A histidine, set between an arginine and a pair of leucines, marks one loop of the target, a universal stress protein from Burkholderiales. The starting minibinder lies against this loop, pairs its first strand with a target strand, and rests its second helix alongside.

Target sequence: MYKRILVPVDGSDISEAALREACALAGEGGGEVRLVYVIDERAIVAGSEFGDMLGVEKAQADAAREILGRLAKNCQGAQTHLIETTSVGQGIGEAIVEEAREWGADLIVSGTHGRTGLRHLLMGSVAEGIVRSSTVPVLLVKA

Starting binder: MEDYEDFDPIAELVTPNEEGFRIFPLFYNKDTGLFILKDYTDFDDEDDLSDAEPYDFEEFKEGINEYIEDEENPQLLKEFVDRFLDLRANQ

Here is the predicted structure of the unmutated complex.
Amino acid sequence: MYKRILVPVDGSDISEAALREACALAGEGGGEVRLVYVIDERAIVAGSEFGDMLGVEKAQADAAREILGRLAKNCQGAQTHLIETTSVGQGIGEAIVEEAREWGADLIVSGTHGRTGLRHLLMGSVAEGIVRSSTVPVLLVKA
Amino acid sequence: MEDYEDFDPIAELVTPNEEGFRIFPLFYNKDTGLFILKDYTDFDDEDDLSDAEPYDFEEFKEGINEYIEDEENPQLLKEFVDRFLDLRANQ
Repeated sequence: MYKRILVPVDGSDISEAALREACALAGEGGGEVRLVYVIDERAIVAGSEFGDMLGVEKAQADAAREILGRLAKNCQGAQTHLIETTSVGQGIGEAIVEEAREWGADLIVSGTHGRTGLRHLLMGSVAEGIVRSSTVPVLLVKA
Repeated sequence: MEDYEDFDPIAELVTPNEEGFRIFPLFYNKDTGLFILKDYTDFDDEDDLSDAEPYDFEEFKEGINEYIEDEENPQLLKEFVDRFLDLRANQ
């Protein structure tokens, strides 16, 4: 059924649960899974204040690639993709939805903590940003 | 007391539409094998479970077509429920 499933990850157990469900859904329909990790521009700026910006960017990218590589082992054939927010003010959720649009995803699978319902999402959280911006269905996994 | 205390949230499907989005939270009681599926829009209201009707797996399978008749993406909702119910019921 689903041809292209986008899975934002951050290395947490919750994002691993989301990947597991996405991988199972894709396997049933012969679909593709793309794992994405978003490097927040604000983290690069904060880490490089008075220091080496290129070094901070490399460290952030290396850490993200390690997480993506580790998680991709849990889903055969999954692609990995590193996203950088490219403009000041672009939210992480917006970056994820834009990648979904550009890749042609037909489902976004994301993990969340705690109780269900969008009112239980913190204002400004990544999951909230995805849901509010997405033009495709979003599956929120609690695990 | 209320029976819904024993239902755990397991997943939530959000489907966008022109007016906003629909939200289908799925709750499951692994001791009874019953579940609750809710259906609401936006952030307006989230009902507590005190007025919810739990389903068993066979009741839901029989009723799902009536439930999904008004949904723009009925196949998505069916796959969502089937995926999580089959996994939980077989544990």

Every structure and outcome here comes from prediction, not measurement. Each variant is made from the best design so far, and its substitutions carry forward only if it improves on that design.

## Positions 12, 84 and 87

Problem: What do E12→K, F84→L and L87→F mean for binding?

Solution: Reduced binding is predicted. Binder K12 keeps the backbone hydrogen bond to target L140 but loses the glutamate's salt bridge to target K142. Binder L84 lets go of target E21 and L139, while position 87 still only grazes E21. The binder shifts, and either loss could be responsible.

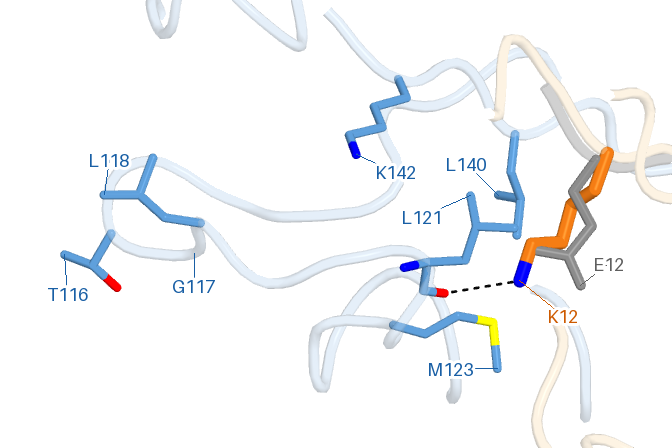
E12→K near target T116, L121, L140 and K142, with the old side chain gray, the new one orange and target residues blue. Dashes in these pictures mark polar contacts in a single prediction; the text goes by what most predictions agree on, which may be fewer bonds.

## Position 46

Problem: Would switching to the E46→K variant improve the binder?

Solution: No, it is predicted to be a lateral change. This loop residue loses contact with target R119 and the binder repositions, suggesting that the contact is dispensable.

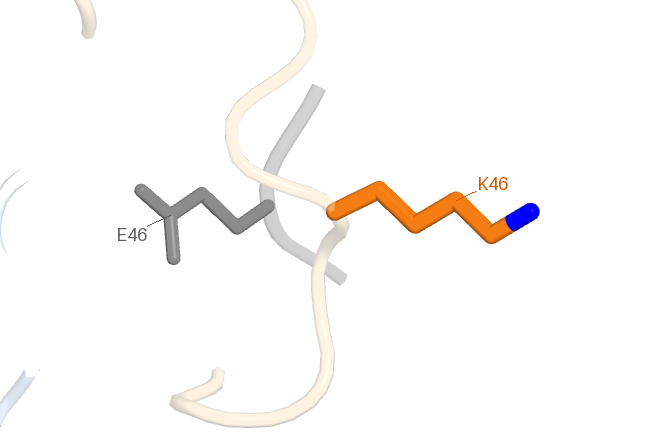
E46→K, with the old binder overlaid on the new pose.

## Positions 46, 76 and 84

Problem: How do E46→Q, L76→Q and F84→D affect complex formation?

Solution: It is predicted to be disfavoured. In a shifted pose, binder Q46 and Q76 gain hydrogen bonds to target R119 and Y2 respectively. Binder D84, however, gives up packing on target L139 and brings negative charge near target E21, a plausible but unisolated cause.

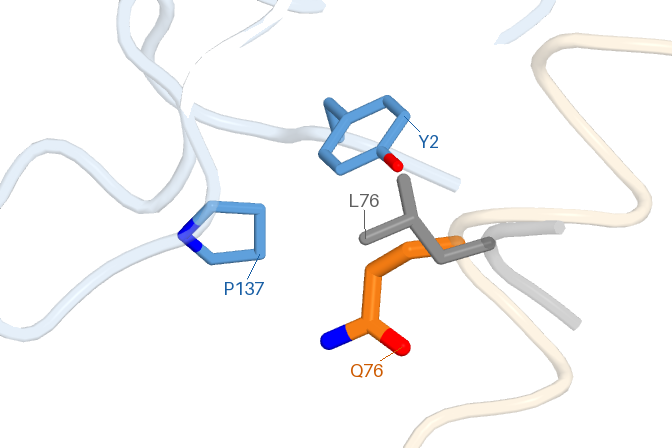
L76→Q beside target Y2 and P137.

## Position 76

Problem: Is L76→K an improvement over the best design so far?

Solution: No, it is a predicted step backward. The lysine still lies against target Y2 and P137, adding a hydrogen bond from its backbone to Y2, but binder R83 loses its salt bridge to target E21. Those two rings probably suit a nonpolar neighbour better.

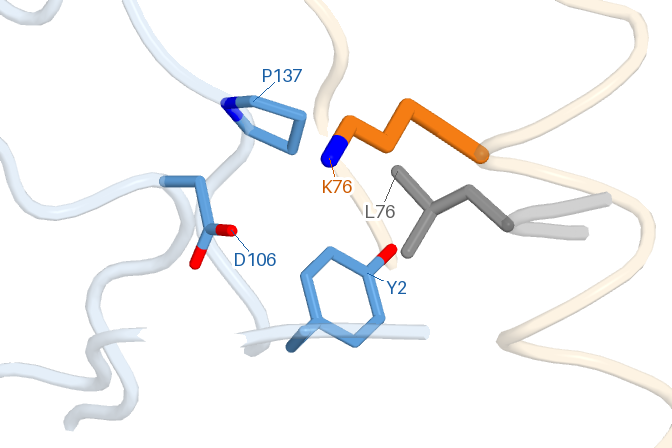
L76→K with target Y2, D106 and P137.

## Positions 12, 14 and 43

Problem: Is the variant with E12→S, V14→L and F43→S better, worse or a tie?

Solution: Worse, by prediction. Binder S12 retains only its backbone bond to target L140, and binder S43 gives up the ring's packing against target L118, R119 and R132. Binder L14 newly reaches L140, apparently too little compensation for two shortened side chains.

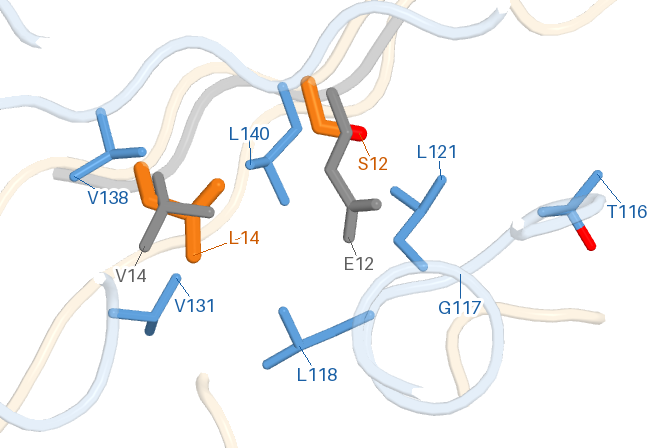
E12→S and V14→L with target T116, V131, V138 and L140.

## Position 87

Problem: What is the binding consequence of L87→K?

Solution: Enhanced binding is predicted, and K87 carries forward. The leucine only brushes target E21, while the lysine sits near the like-charged target R20, which does not explain the gain. An accompanying shift might: binder P9 and E12 leave target T116 for L121, whose backbone forms a hydrogen bond with E12.

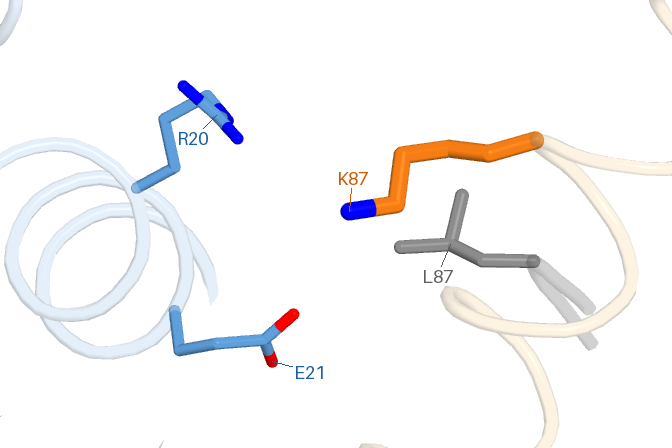
L87→K near target R20 and E21, with the old binder overlaid on the new pose.

## Positions 10 and 12

Problem: Would adopting I10→V and E12→K improve the binder?

Solution: No, a setback is predicted. Binder V10 loses the backbone bond to target K142, and the pose moves. Binder K12 loses the hydrogen bonds to the backbone of target L121 and L122, probably because lysine cannot accept them as glutamate does.

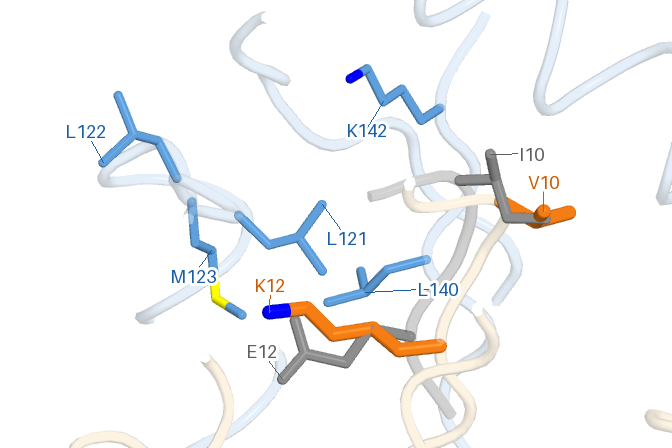
E12→K and I10→V with target L121, L122, L140 and K142.

## Position 14

Problem: What does V14→T do to complex formation?

Solution: It is predicted to leave it unaffected. Threonine shares valine's branched shape and preserves both the contact with target V131 and the backbone bond to target V138.

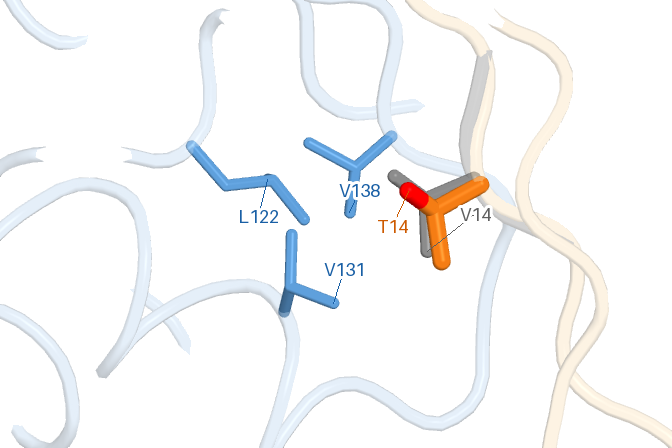
V14→T with target L122, V131 and V138.

## Positions 5 and 43

Problem: Do E5→F and F43→Y improve on the best design so far?

Solution: No, the prediction is on par. Binder position 5 has no lasting target contact before or after. Binder Y43 loses the packing on target L122, V131 and R132, seemingly at little cost.

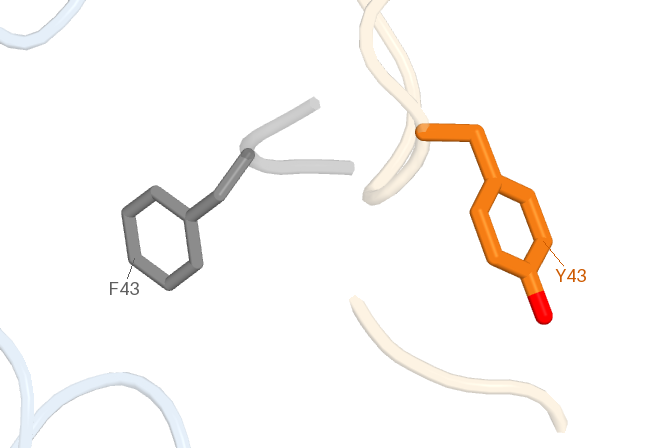
F43→Y, with the old binder overlaid on the new pose.

## Position 5

Problem: Is E5→I better, worse or a tie?

Solution: A predicted tie. Neither side chain settles against the target, so a nonpolar group in this loop presumably has nothing to cover.

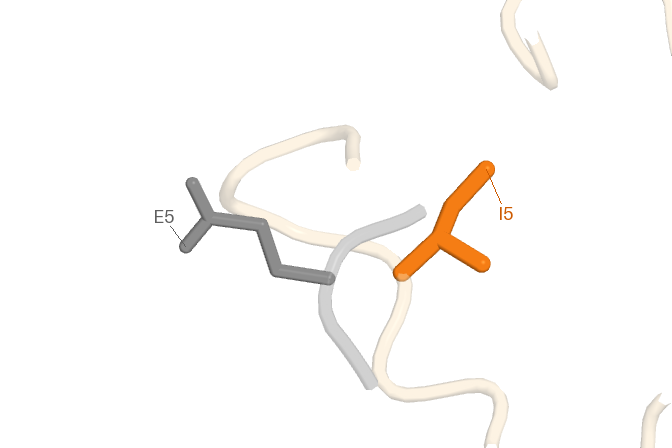
E5→I, with the old binder overlaid on the new pose.

## Positions 10 and 80

Problem: What do I10→M and F80→H mean for binding?

Solution: Greatly reduced binding is predicted. Binder M10 keeps the backbone bond to target K142, but H80, on the second helix, trades target E21 and V141 for L139. Binder E12 also loses its bonds to the target loop's backbone. A polar ring may suit this largely nonpolar patch poorly, though either substitution could contribute.

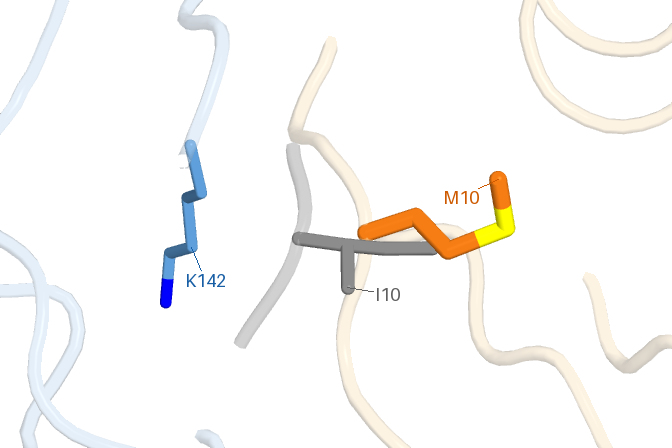
I10→M beside target K142.

## Positions 14, 27 and 73

Problem: Would switching to V14→P, F27→H and N73→F improve the binder?

Solution: No, a large setback is predicted, and the variant cannot be placed reliably on the target. Beforehand, binder V14 pairs with target V138, binder F27 rests on target L118, and binder N73 skims target Y2 and P137. Proline lacks a backbone NH and may break the strand pairing, but its effect is not isolated.

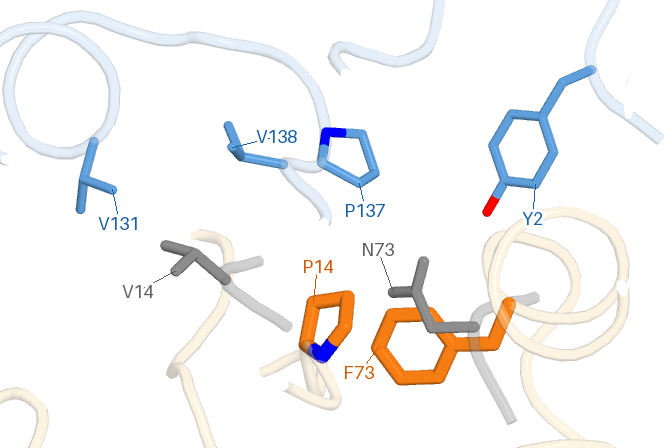
V14→P and N73→F overlaid on the earlier pose, with target Y2, V131, P137 and V138.

## Position 10

Problem: How does I10→Q affect complex formation?

Solution: It is predicted to be disfavoured. The backbone bond to target K142 survives, yet binder P9 and E12 lose their hold on target L121. The effect looks indirect, with isoleucine perhaps helping to position the strand.

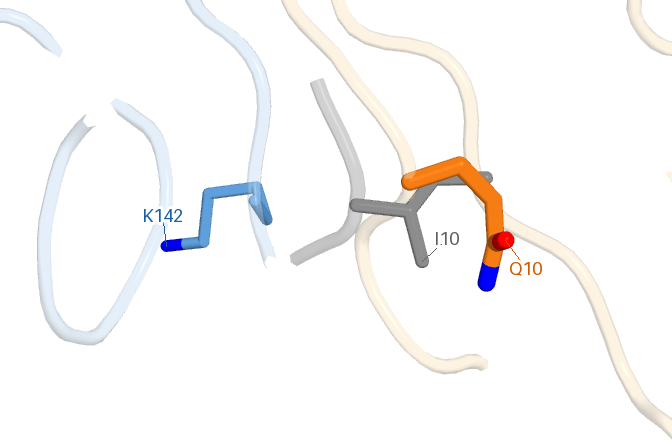
I10→Q beside target K142.

## Position 9

Problem: Is P9→N an improvement over the best design so far?

Solution: No, it is predicted to be on par. The asparagine leaves target L121 and hydrogen-bonds to target K142, while binder E12 loses its bonds to target L121 and L122. Gain and loss may cancel.

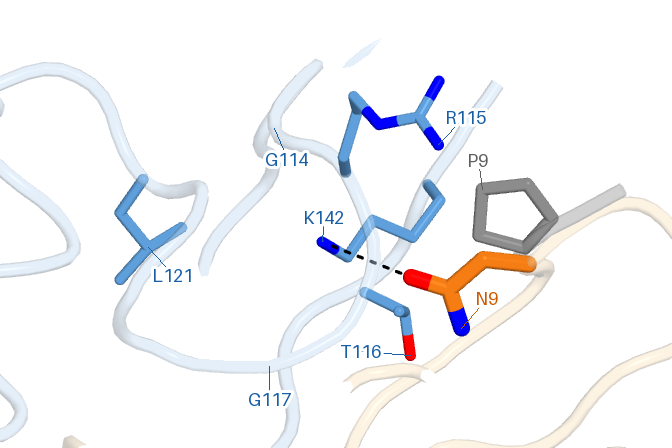
P9→N with target T116, L121 and K142.

## Position 16

Problem: Is P16→L better, worse or a tie?

Solution: The prediction is a tie. Proline lies against target T135, V136 and P137, whereas leucine only grazes target S134 and T135. The contacts do not explain why this looser fit is tolerated.

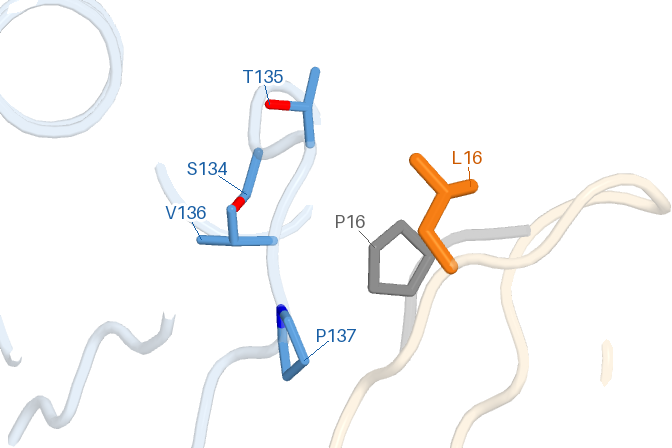
P16→L with target S134, T135, V136 and P137.

## Positions 16 and 47

Problem: What is the binding consequence of P16→Y with D47→I?

Solution: Enhanced binding is predicted, and both carry forward. Binder Y16 keeps proline's contacts, adds target S134 and hydrogen-bonds to the backbone of target V131. Binder I47 gives up hydrogen bonds to target R119 and H120 but still lies against both and reaches target L118. Either the hydroxyl-tipped ring or the added nonpolar contact could account for the gain.

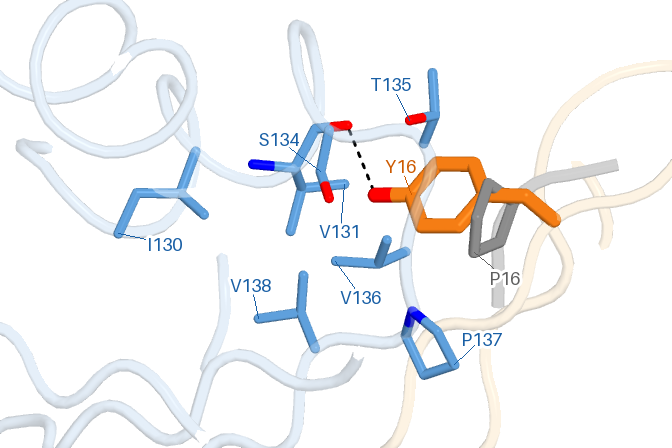
P16→Y with target V131, S134, T135, V136 and P137.

## Positions 9, 82 and 83

Problem: Would adopting P9→L, D82→N and R83→F improve the binder?

Solution: Yes, an improvement is predicted, and all three are kept. Binder F83 gives up the salt bridge to target E21 and spreads over target A24, L25 and E28. Binder L9 stays on target L121 and gains a backbone bond to K142 as binder I10 loses its own. Position 82 stays clear of the target. Broader helix packing may help, but no single substitution can be credited.

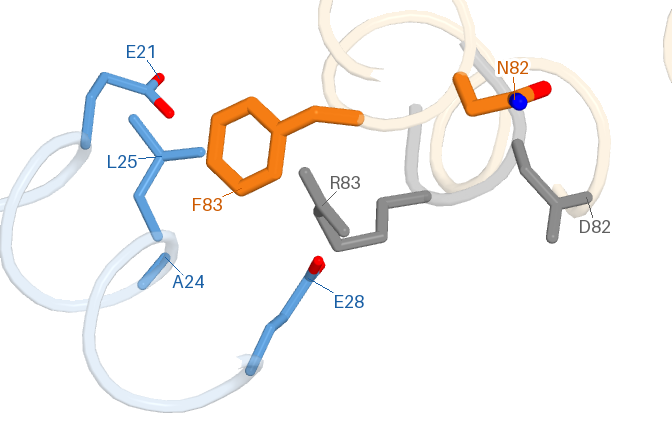
R83→F and D82→N with target E21, A24, L25 and E28, the old binder overlaid on the new pose.

## Position 43

Problem: What does F43→I do to complex formation?

Solution: It is predicted to be unaffected. Isoleucine keeps target E128 and R132 and exchanges target L122 for M123 and V131, apparently an even trade of nonpolar contacts.

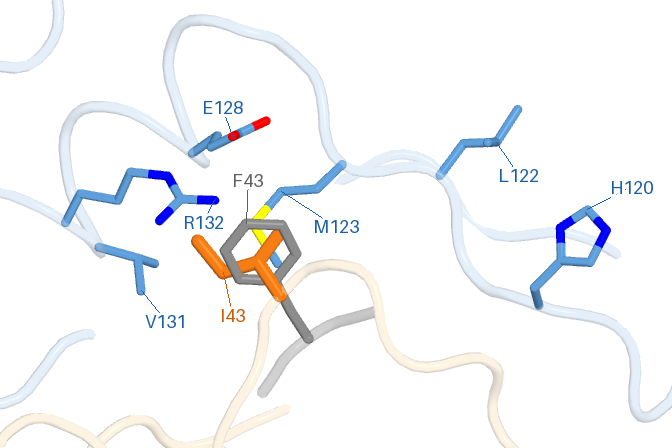
F43→I with target L122, M123, E128, V131 and R132.

## Positions 14 and 64

Problem: Do V14→I and I64→V improve on the best design so far?

Solution: No, they are predicted to be on par. Binder I14 keeps valine's contacts and reaches target L140, while binder E12 stops packing there. Binder position 64 remains outside the interface.

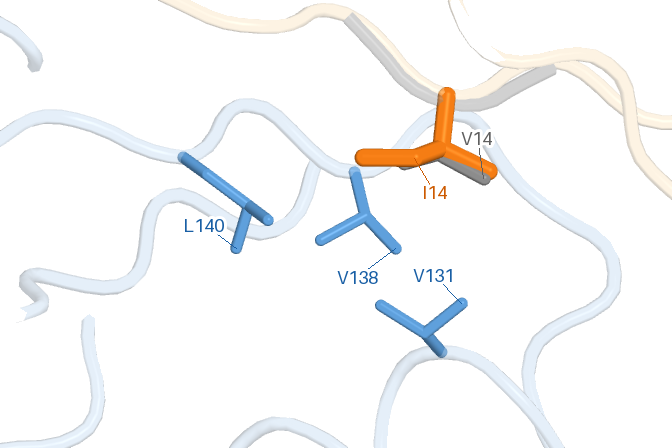
V14→I with target V131, V138 and L140.

## What the target wants

The best design overall carries P9→L, P16→Y, D47→I, D82→N, R83→F and L87→K. It is predicted to be far better than the start, with a confidently modelled interface.

Final binder: MEDYEDFDLIAELVTYNEEGFRIFPLFYNKDTGLFILKDYTDFDDEIDLSDAEPYDFEEFKEGINEYIEDEENPQLLKEFVNFFLDKRANQ

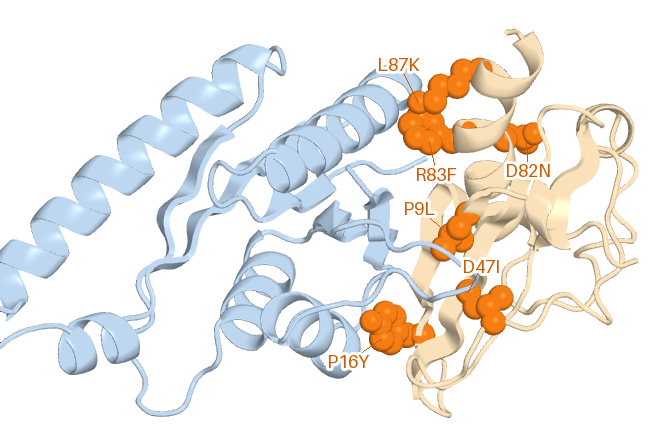
The final complex, with the target pale blue, the binder pale orange and substituted side chains as orange spheres.

The predictions favour a binder strand paired through positions 12 and 14 with target V138 and L140. They favour glutamate at 12, which hydrogen-bonds to target H120 and the L121 backbone, along with isoleucine at 10 and a branched residue such as valine, threonine or isoleucine at 14.

Around this strand, the favoured design uses mostly nonpolar side chains. Binder L76 meets target Y2, and binder F80 and F84 cover target L139. Binder L9, Y16, I47 and F83 extend the interface, though each arrives with other substitutions. Binder K87 helps on its own and ends in a salt bridge with target E21. Binder positions 5, 43 and 46 tolerate some change.

The predictions argue against glutamine at binder position 10 and lysine at 76. Less certainly, since these come in combinations, they also discourage lysine or serine at 12, proline at 14, and replacing the phenylalanines at 80 and 84.